The surface this nanobody covers on its target, a RidA family protein from Alphaproteobacteria, is made of helices and their adjoining loops. It offers a small hydrophobic patch, acidic side chains and exposed backbone groups.

Target sequence: MSEAGRDRLRVTTGAPWEDLVAYRRAVRVGDQVFVAGTVAVDDAGQPFAPGDAGAQASRCLEIIAQALEKAGSHISHVVRTRLFVIDMSLETQRAVGQAHRKVFADFPPACSMIGVAALAGPDFIIEIEADAVIPPGA

Starting nanobody: QVQLQESGGGLVQPGGSLRLSCAASGFTLRSYTMRWYRQAPGEEREFVAFIIILFGTTNYADSVKGRFTISRDNGKNTLYLQMNSLKPEDTAVYFCVARFGSEPESWGQGTQVTVSS

Here is the predicted structure of the unmutated complex.
Amino acid sequence: MSEAGRDRLRVTTGAPWEDLVAYRRAVRVGDQVFVAGTVAVDDAGQPFAPGDAGAQASRCLEIIAQALEKAGSHISHVVRTRLFVIDMSLETQRAVGQAHRKVFADFPPACSMIGVAALAGPDFIIEIEADAVIPPGA
Amino acid sequence: QVQLQESGGGLVQPGGSLRLSCAASGFTLRSYTMRWYRQAPGEEREFVAFIIILFGTTNYADSVKGRFTISRDNGKNTLYLQMNSLKPEDTAVYFCVARFGSEPESWGQGTQVTVSS
Repeated sequence: MSEAGRDRLRVTTGAPWEDLVAYRRAVRVGDQVFVAGTVAVDDAGQPFAPGDAGAQASRCLEIIAQALEKAGSHISHVVRTRLFVIDMSLETQRAVGQAHRKVFADFPPACSMIGVAALAGPDFIIEIEADAVIPPGA
Repeated sequence: QVQLQESGGGLVQPGGSLRLSCAASGFTLRSYTMRWYRQAPGEEREFVAFIIILFGTTNYADSVKGRFTISRDNGKNTLYLQMNSLKPEDTAVYFCVARFGSEPESWGQGTQVTVSS
């Protein structure tokens, strides 16, 4: 097997599910970083702020920012966000959009907001994934 | 362009404490991540801690977890590293580092910390 096919940096949180289902928090290939779909959990892995879409969106972005730092990247390198929401109400759109703007106003990514039927637990309103491209010299 | 100046280093006995400061100028964006690195003579630079300013999120190397605390002054561009329960292996030059956007990482000049009897 060529070393190029295995030349990647993988960020882990140590969560048991990472090994159980074979995923990592983030994977870096050269200057590209792919952050796994992220739901709002606290430091103990429990749902964060159930019922509060804006707070959950902000928490997802905090976890994503931390993963990017561990991959040698930064939240300003994000070029794509995907926002998966359970309820596409105007209230949810406003709350999630505001949280996203607070983070990305100075470096806006390409963004999709998509209504989904379910996420991996009843307390999660939103899941966010992000892709980053590290600029030259960064 | 961020400019960084560390201070607060010195000679301290094992078990002692020091508080390092990093004054940042030209820093006007709240989206910066600030880091402390250290380098002992003949060694590679070693990550110590970071703080993601936007969220207040901190992270520490295992070797310093529970002993060191990274923080910033409210409303000021000063980063701190509180170092408690110091050990001889903490002896190094400590660097403050700023990261944002497409700019190269900005590094301070470093401050020497020496832990010996």

Numbering runs sequentially along each chain, without an antibody scheme. Structures and outcomes alike are computed rather than measured, with each shift in binding reflecting how a structure prediction model rates that variant's interface.

At the start, the nanobody's CDR2 lies against the target helix spanning L61 to E69 and reaches V103. CDR1 meets the target's E69, H74, K102 and F107, while CDR3 runs along target residues S73 to H77. Each round changes the parent, meaning the best design so far.

## Round 1: Y32Q

Y32, in CDR1, only grazes the target's H74. With glutamine there, predicted binding is weaker. Q32 grazes H74 too, but the binder's T33 loses its hydrogen bond to that histidine, and F100 leaves target F107. The tyrosine may help position the neighboring loops.

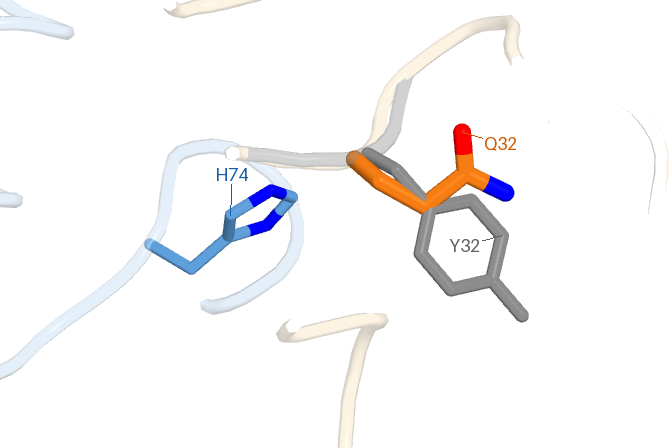
Y32Q beside target H74, with the old side chain in gray, the new one in orange and target residues in blue. Only one of the repeated predictions is pictured each time, with dashes for its possible hydrogen bonds; a bond that most other predictions lack is treated as absent in the text.

## Round 2: S31M and F100T

In CDR1, S31 bonds through its backbone to the target's H74 and touches F107. In CDR3, F100 rests against target S76 and F107. The pair ranks better and becomes the parent.

M31 keeps the serine's contacts, while T100 merely brushes target H74. The binder's R99 gains a hydrogen bond to the target's G72 backbone, though some contacts with target H74 and P135 disappear. Methionine may suit the hydrophobic surface better, but neither change can be credited alone.

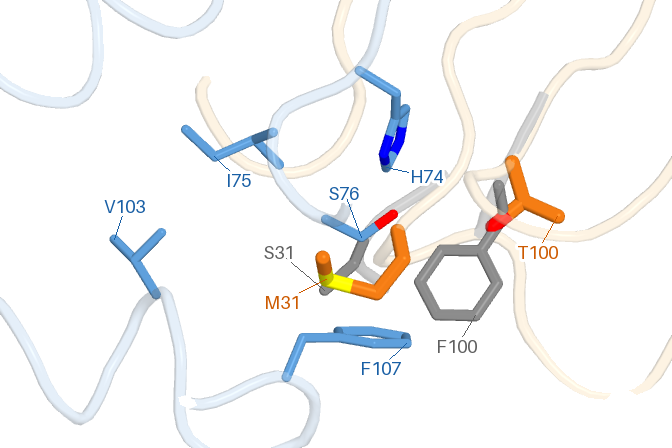
S31M and F100T with target H74, I75, S76, V103 and F107.

## Round 3: F55T

The CDR2 residue F55 nestles among the target's L61, E62, A65 and V103. Predicted affinity falls sharply with threonine, and the nanobody can no longer be placed reliably. A small polar side chain probably cannot cover this largely hydrophobic patch.

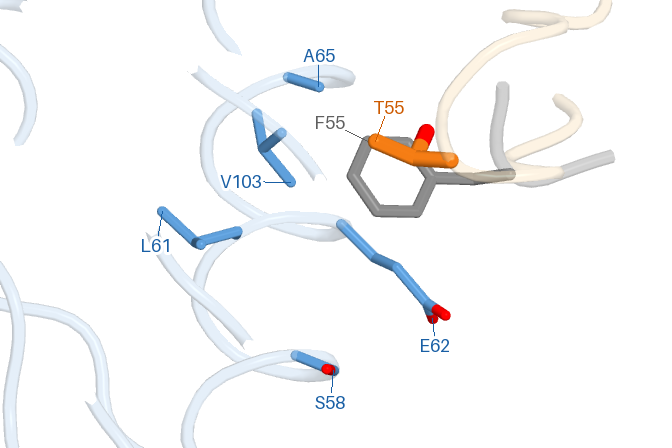
F55T with target S58, L61, E62, A65 and V103.

## Round 4: L54R

Next door in CDR2, L54 leans on the target's V103. The arginine variant is predicted to bind far more weakly. R54 hydrogen-bonds to the backbone of target K102, while the binder's R30 loses its own bond there. The change seems to sacrifice hydrophobic contact just to replace an existing bond.

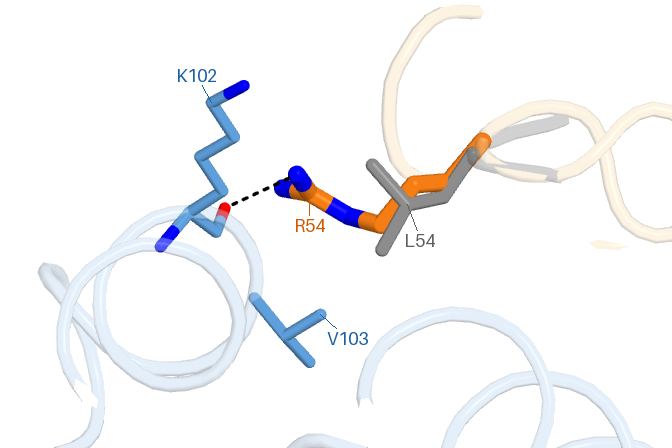
L54R with target K102 and V103.

## Round 5: G101E

G101, in CDR3, makes a backbone hydrogen bond to the target's H77. Glutamate ranks far worse and yields no trustworthy model of the complex. Its bulk or charge may fit poorly, or the loop may need glycine's flexibility.

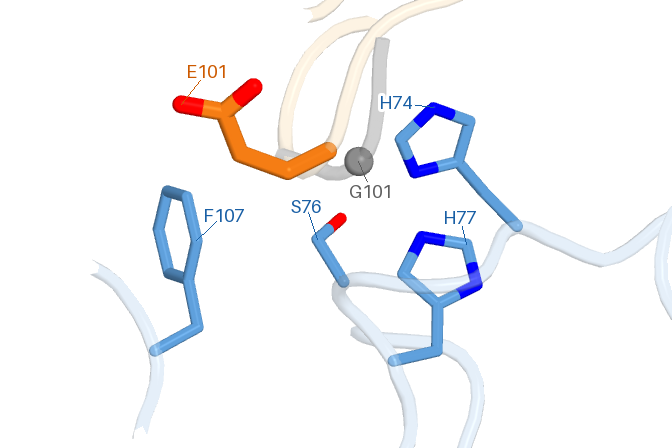
G101E with target H74, S76, H77 and F107.

## Round 6: R99L

From CDR3, R99 forms a salt bridge with the target's E69 and hydrogen bonds to the backbone of G72 and S73. Leucine is predicted to be strongly deleterious. It only skims target H74, and the loss of arginine's charge and hydrogen-bond donors likely explains the drop.

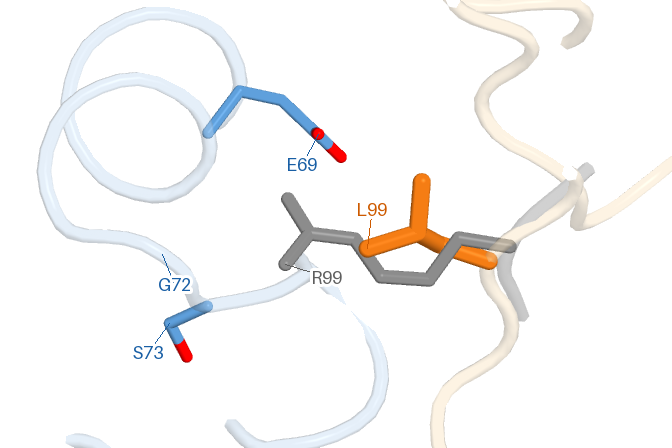
R99L with target E69, G72 and S73.

## Round 7: T100S and G101N

In the parent's CDR3, T100 brushes target H74 and G101 bonds to target H77. With both replaced, predicted binding is weaker. S100 lightly touches the target's H74, S76 and H77, while N101 keeps the backbone bond and adds contact with target F107. These contacts do not explain the decline, and either change could be responsible.

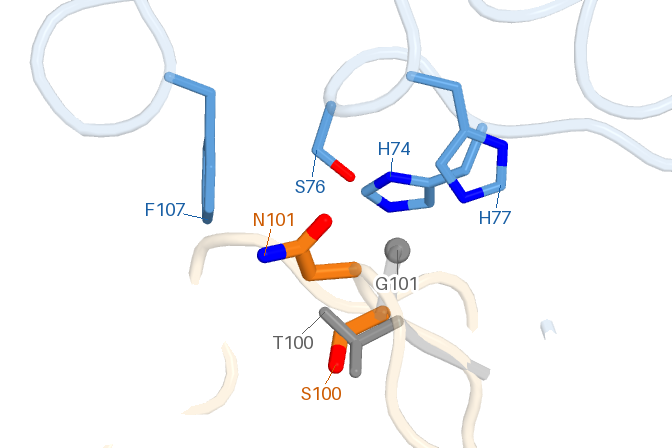
T100S and G101N with target H74, S76, H77 and F107.

## Round 8: R35Q

R35, in CDR1, makes a salt bridge with the target's E69 and a hydrogen bond to its backbone. Glutamine is predicted to be neutral, so the parent stays. Q35 hardly reaches E69, but the binder's T100 gains a backbone bond to target H74. Either that compensates, or this salt bridge contributes little.

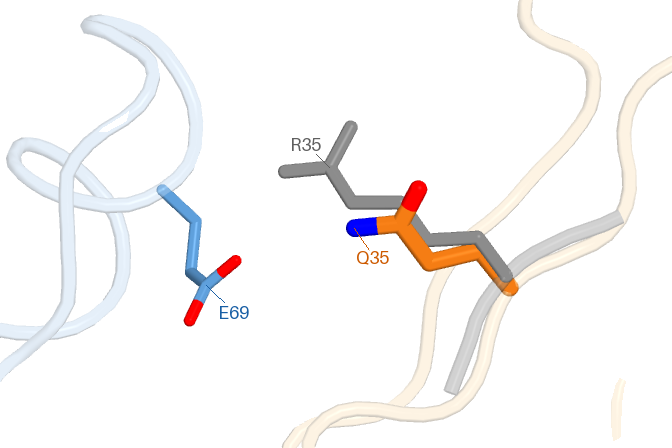
R35Q with target E69.

## Round 9: G101D

Aspartate now replaces the CDR3 glycine whose backbone bonds to target H77. Predicted affinity falls steeply, and the nanobody's placement becomes uncertain. Since the shorter acid fares like glutamate, negative charge or the loss of glycine is a likelier cause than side-chain length.

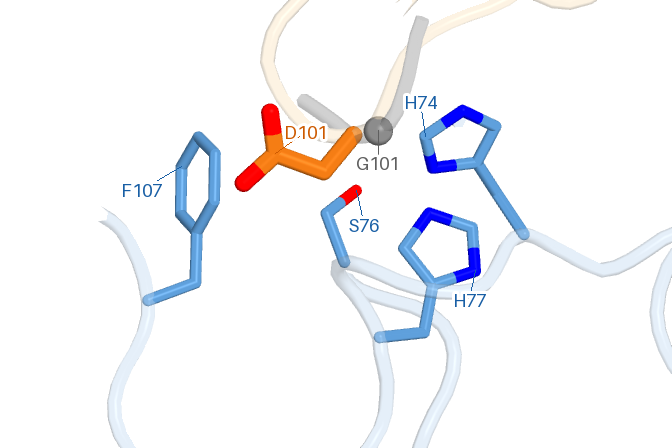
G101D with target H74, S76, H77 and F107.

## Round 10: R35Y

Tyrosine takes the place of the CDR1 arginine paired with target E69. This variant is predicted to bind more tightly and becomes the parent. Y35 hydrogen-bonds to E69, and the binder's T100 gains a backbone bond to target H74. That backbone bond also appears with the neutral glutamine, so the advantage probably comes from tyrosine itself, whose rigid ring holds a hydroxyl within reach of E69.

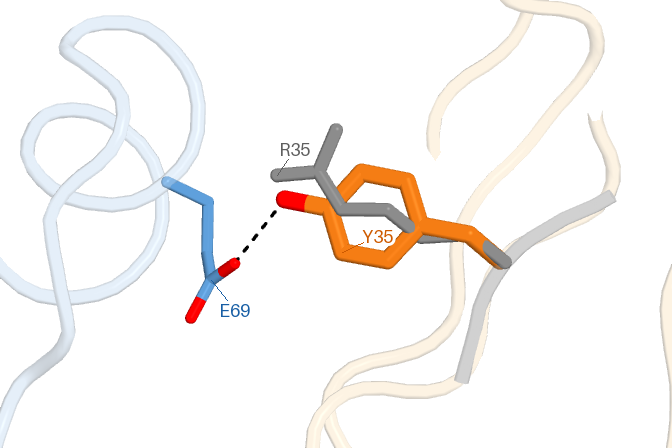
R35Y with target E69.

## Round 11: T33V

T33, in CDR1, sits against the target's E69 and hydrogen-bonds to it. Valine, similar in shape but without a hydroxyl, ranks about the same and is not kept. V33 stays against E69 without the bond, and the binder's T100 loses its bond to target H74. Shape may matter more than polarity here.

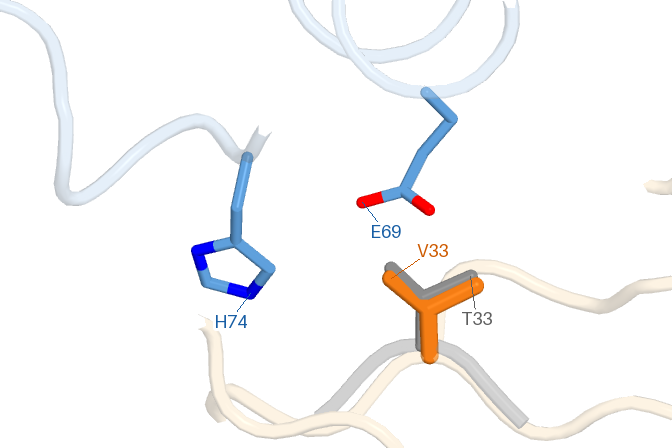
T33V with target E69 and H74.

## Round 12: R30G

R30 reaches from CDR1 to hydrogen-bond with the backbone of target K102. Glycine is predicted to be deleterious. G30 makes no lasting contact with the target, so the missing bond is a plausible cause, perhaps along with a floppier loop.

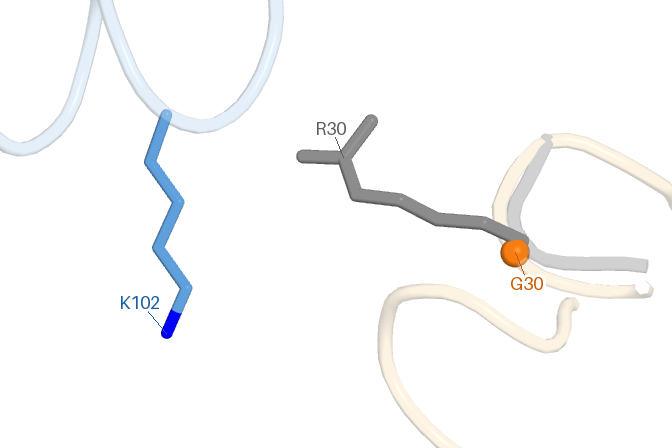
R30G with target K102.

## Round 13: Y35D and F55L

Y35 in CDR1 bonds to target E69, and F55 in CDR2 covers target L61, E62, A65 and V103. Together, the changes leave predicted binding much weaker.

D35 has no stable contact, and L55 touches only target V103. The binder's R30 switches from target K102 to a salt bridge with D106, and L54 picks up target F107, while M31 loses its bond to target H74 and I52 leaves target Q66. Repulsion between D35 and target E69 could add to poorer coverage of the patch, but this round cannot separate the effects.

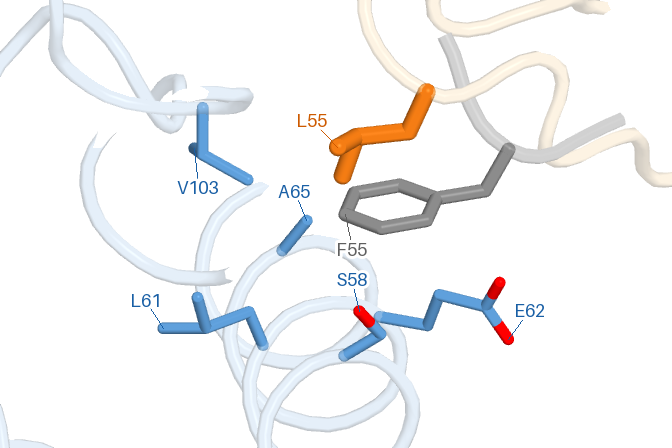
F55L with target S58, L61, E62, A65 and V103.

## Round 14: T57S

T57, in CDR2, hydrogen-bonds to the target's E62 and lies against both E62 and Q66. Predicted affinity rises with serine, and the change is carried forward. S57 bonds to both residues, and the backbone of the binder's T58 also bonds to Q66. Removing threonine's methyl group may let this stretch settle against the helix.

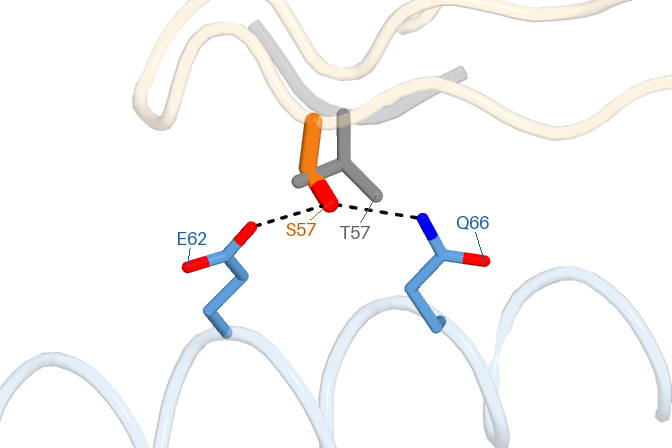
T57S with target E62 and Q66.

## Round 15: F55L

Leucine, this time as the only change, replaces the CDR2 ring covering target L61, E62, A65 and V103. The design ranks worse. L55 retains only the E62 contact, and although the binder's N59 gains a bond to target Q66, R30 loses its bond to target K102. Hydrophobicity alone seems insufficient: the patch apparently needs the ring's breadth too.

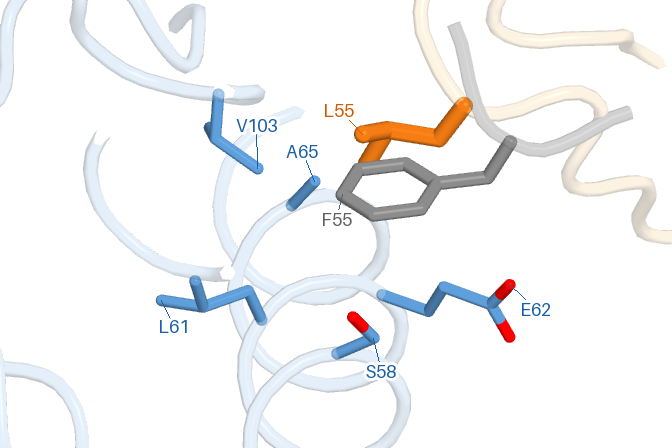
F55L with target S58, L61, E62, A65 and V103.

## Round 16: Y35H and L54P

The parent's Y35 bonds to target E69 from CDR1, and L54 meets target V103 from CDR2. The double variant is predicted to bind much more weakly.

H35 preserves the bond, but P54 has no persistent contact. The binder's F55 loses target A65, and F50 and T58 lose their links to target Q66, though new contacts form with target Q66, K70 and I75. Proline may distort CDR2, but it is not tested alone.

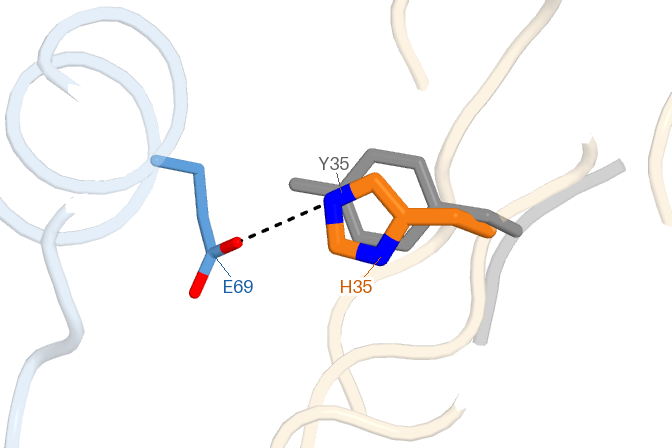
Y35H with target E69.

## Round 17: T100I

T100, in CDR3, bonds through its backbone to the target's H74. With isoleucine, predicted binding is essentially unchanged, and the parent stays. I100 only grazes H74, suggesting that neither the backbone bond nor threonine's hydroxyl contributes much.

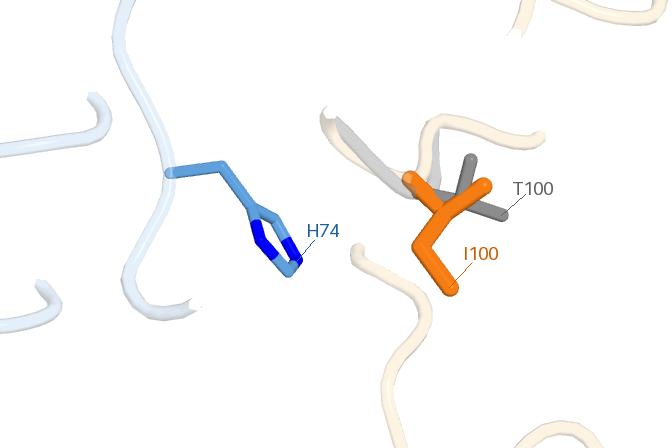
T100I with target H74.

## What the predictions favor

The best design is the parent from round 14, carrying S31M, R35Y, T57S and F100T. It ranks far better than the start, and its interface is predicted with confidence.

Final nanobody: QVQLQESGGGLVQPGGSLRLSCAASGFTLRMYTMYWYRQAPGEEREFVAFIIILFGSTNYADSVKGRFTISRDNGKNTLYLQMNSLKPEDTAVYFCVARTGSEPESWGQGTQVTVSS

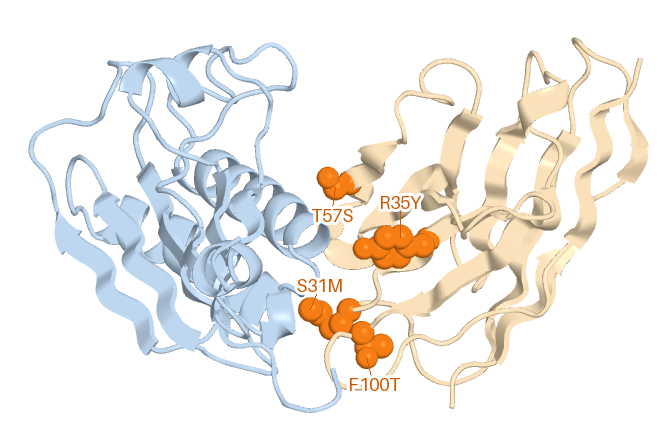
The final complex, with the target in pale blue, the binder in pale orange and side chains that differ from the start as orange spheres.

The predictions favor a hydrophobic anchor in CDR2, with a broad aromatic ring at binder position 55 over the target's L61, A65 and V103, and leucine beside it at 54. At binder position 57, a small hydroxyl side chain suits the target's E62 and Q66.

The polar anchor is the binder's R99, which ties target E69 to the nearby backbone. Tyrosine is preferred at binder position 35, and arginine at 30 reaches the backbone of target K102. The binder's M31 and T100 are favored as a pair, though position 100 also accepts isoleucine, just as 33 accepts valine.

On the binder, the predictions argue against shrinking F55, putting arginine at 54, stripping the arginine from 30 or 99, and placing an acid at 101, where glycine remains the preferred residue. Aspartate at 35 and proline at 54 also look risky, although each appears only alongside another change.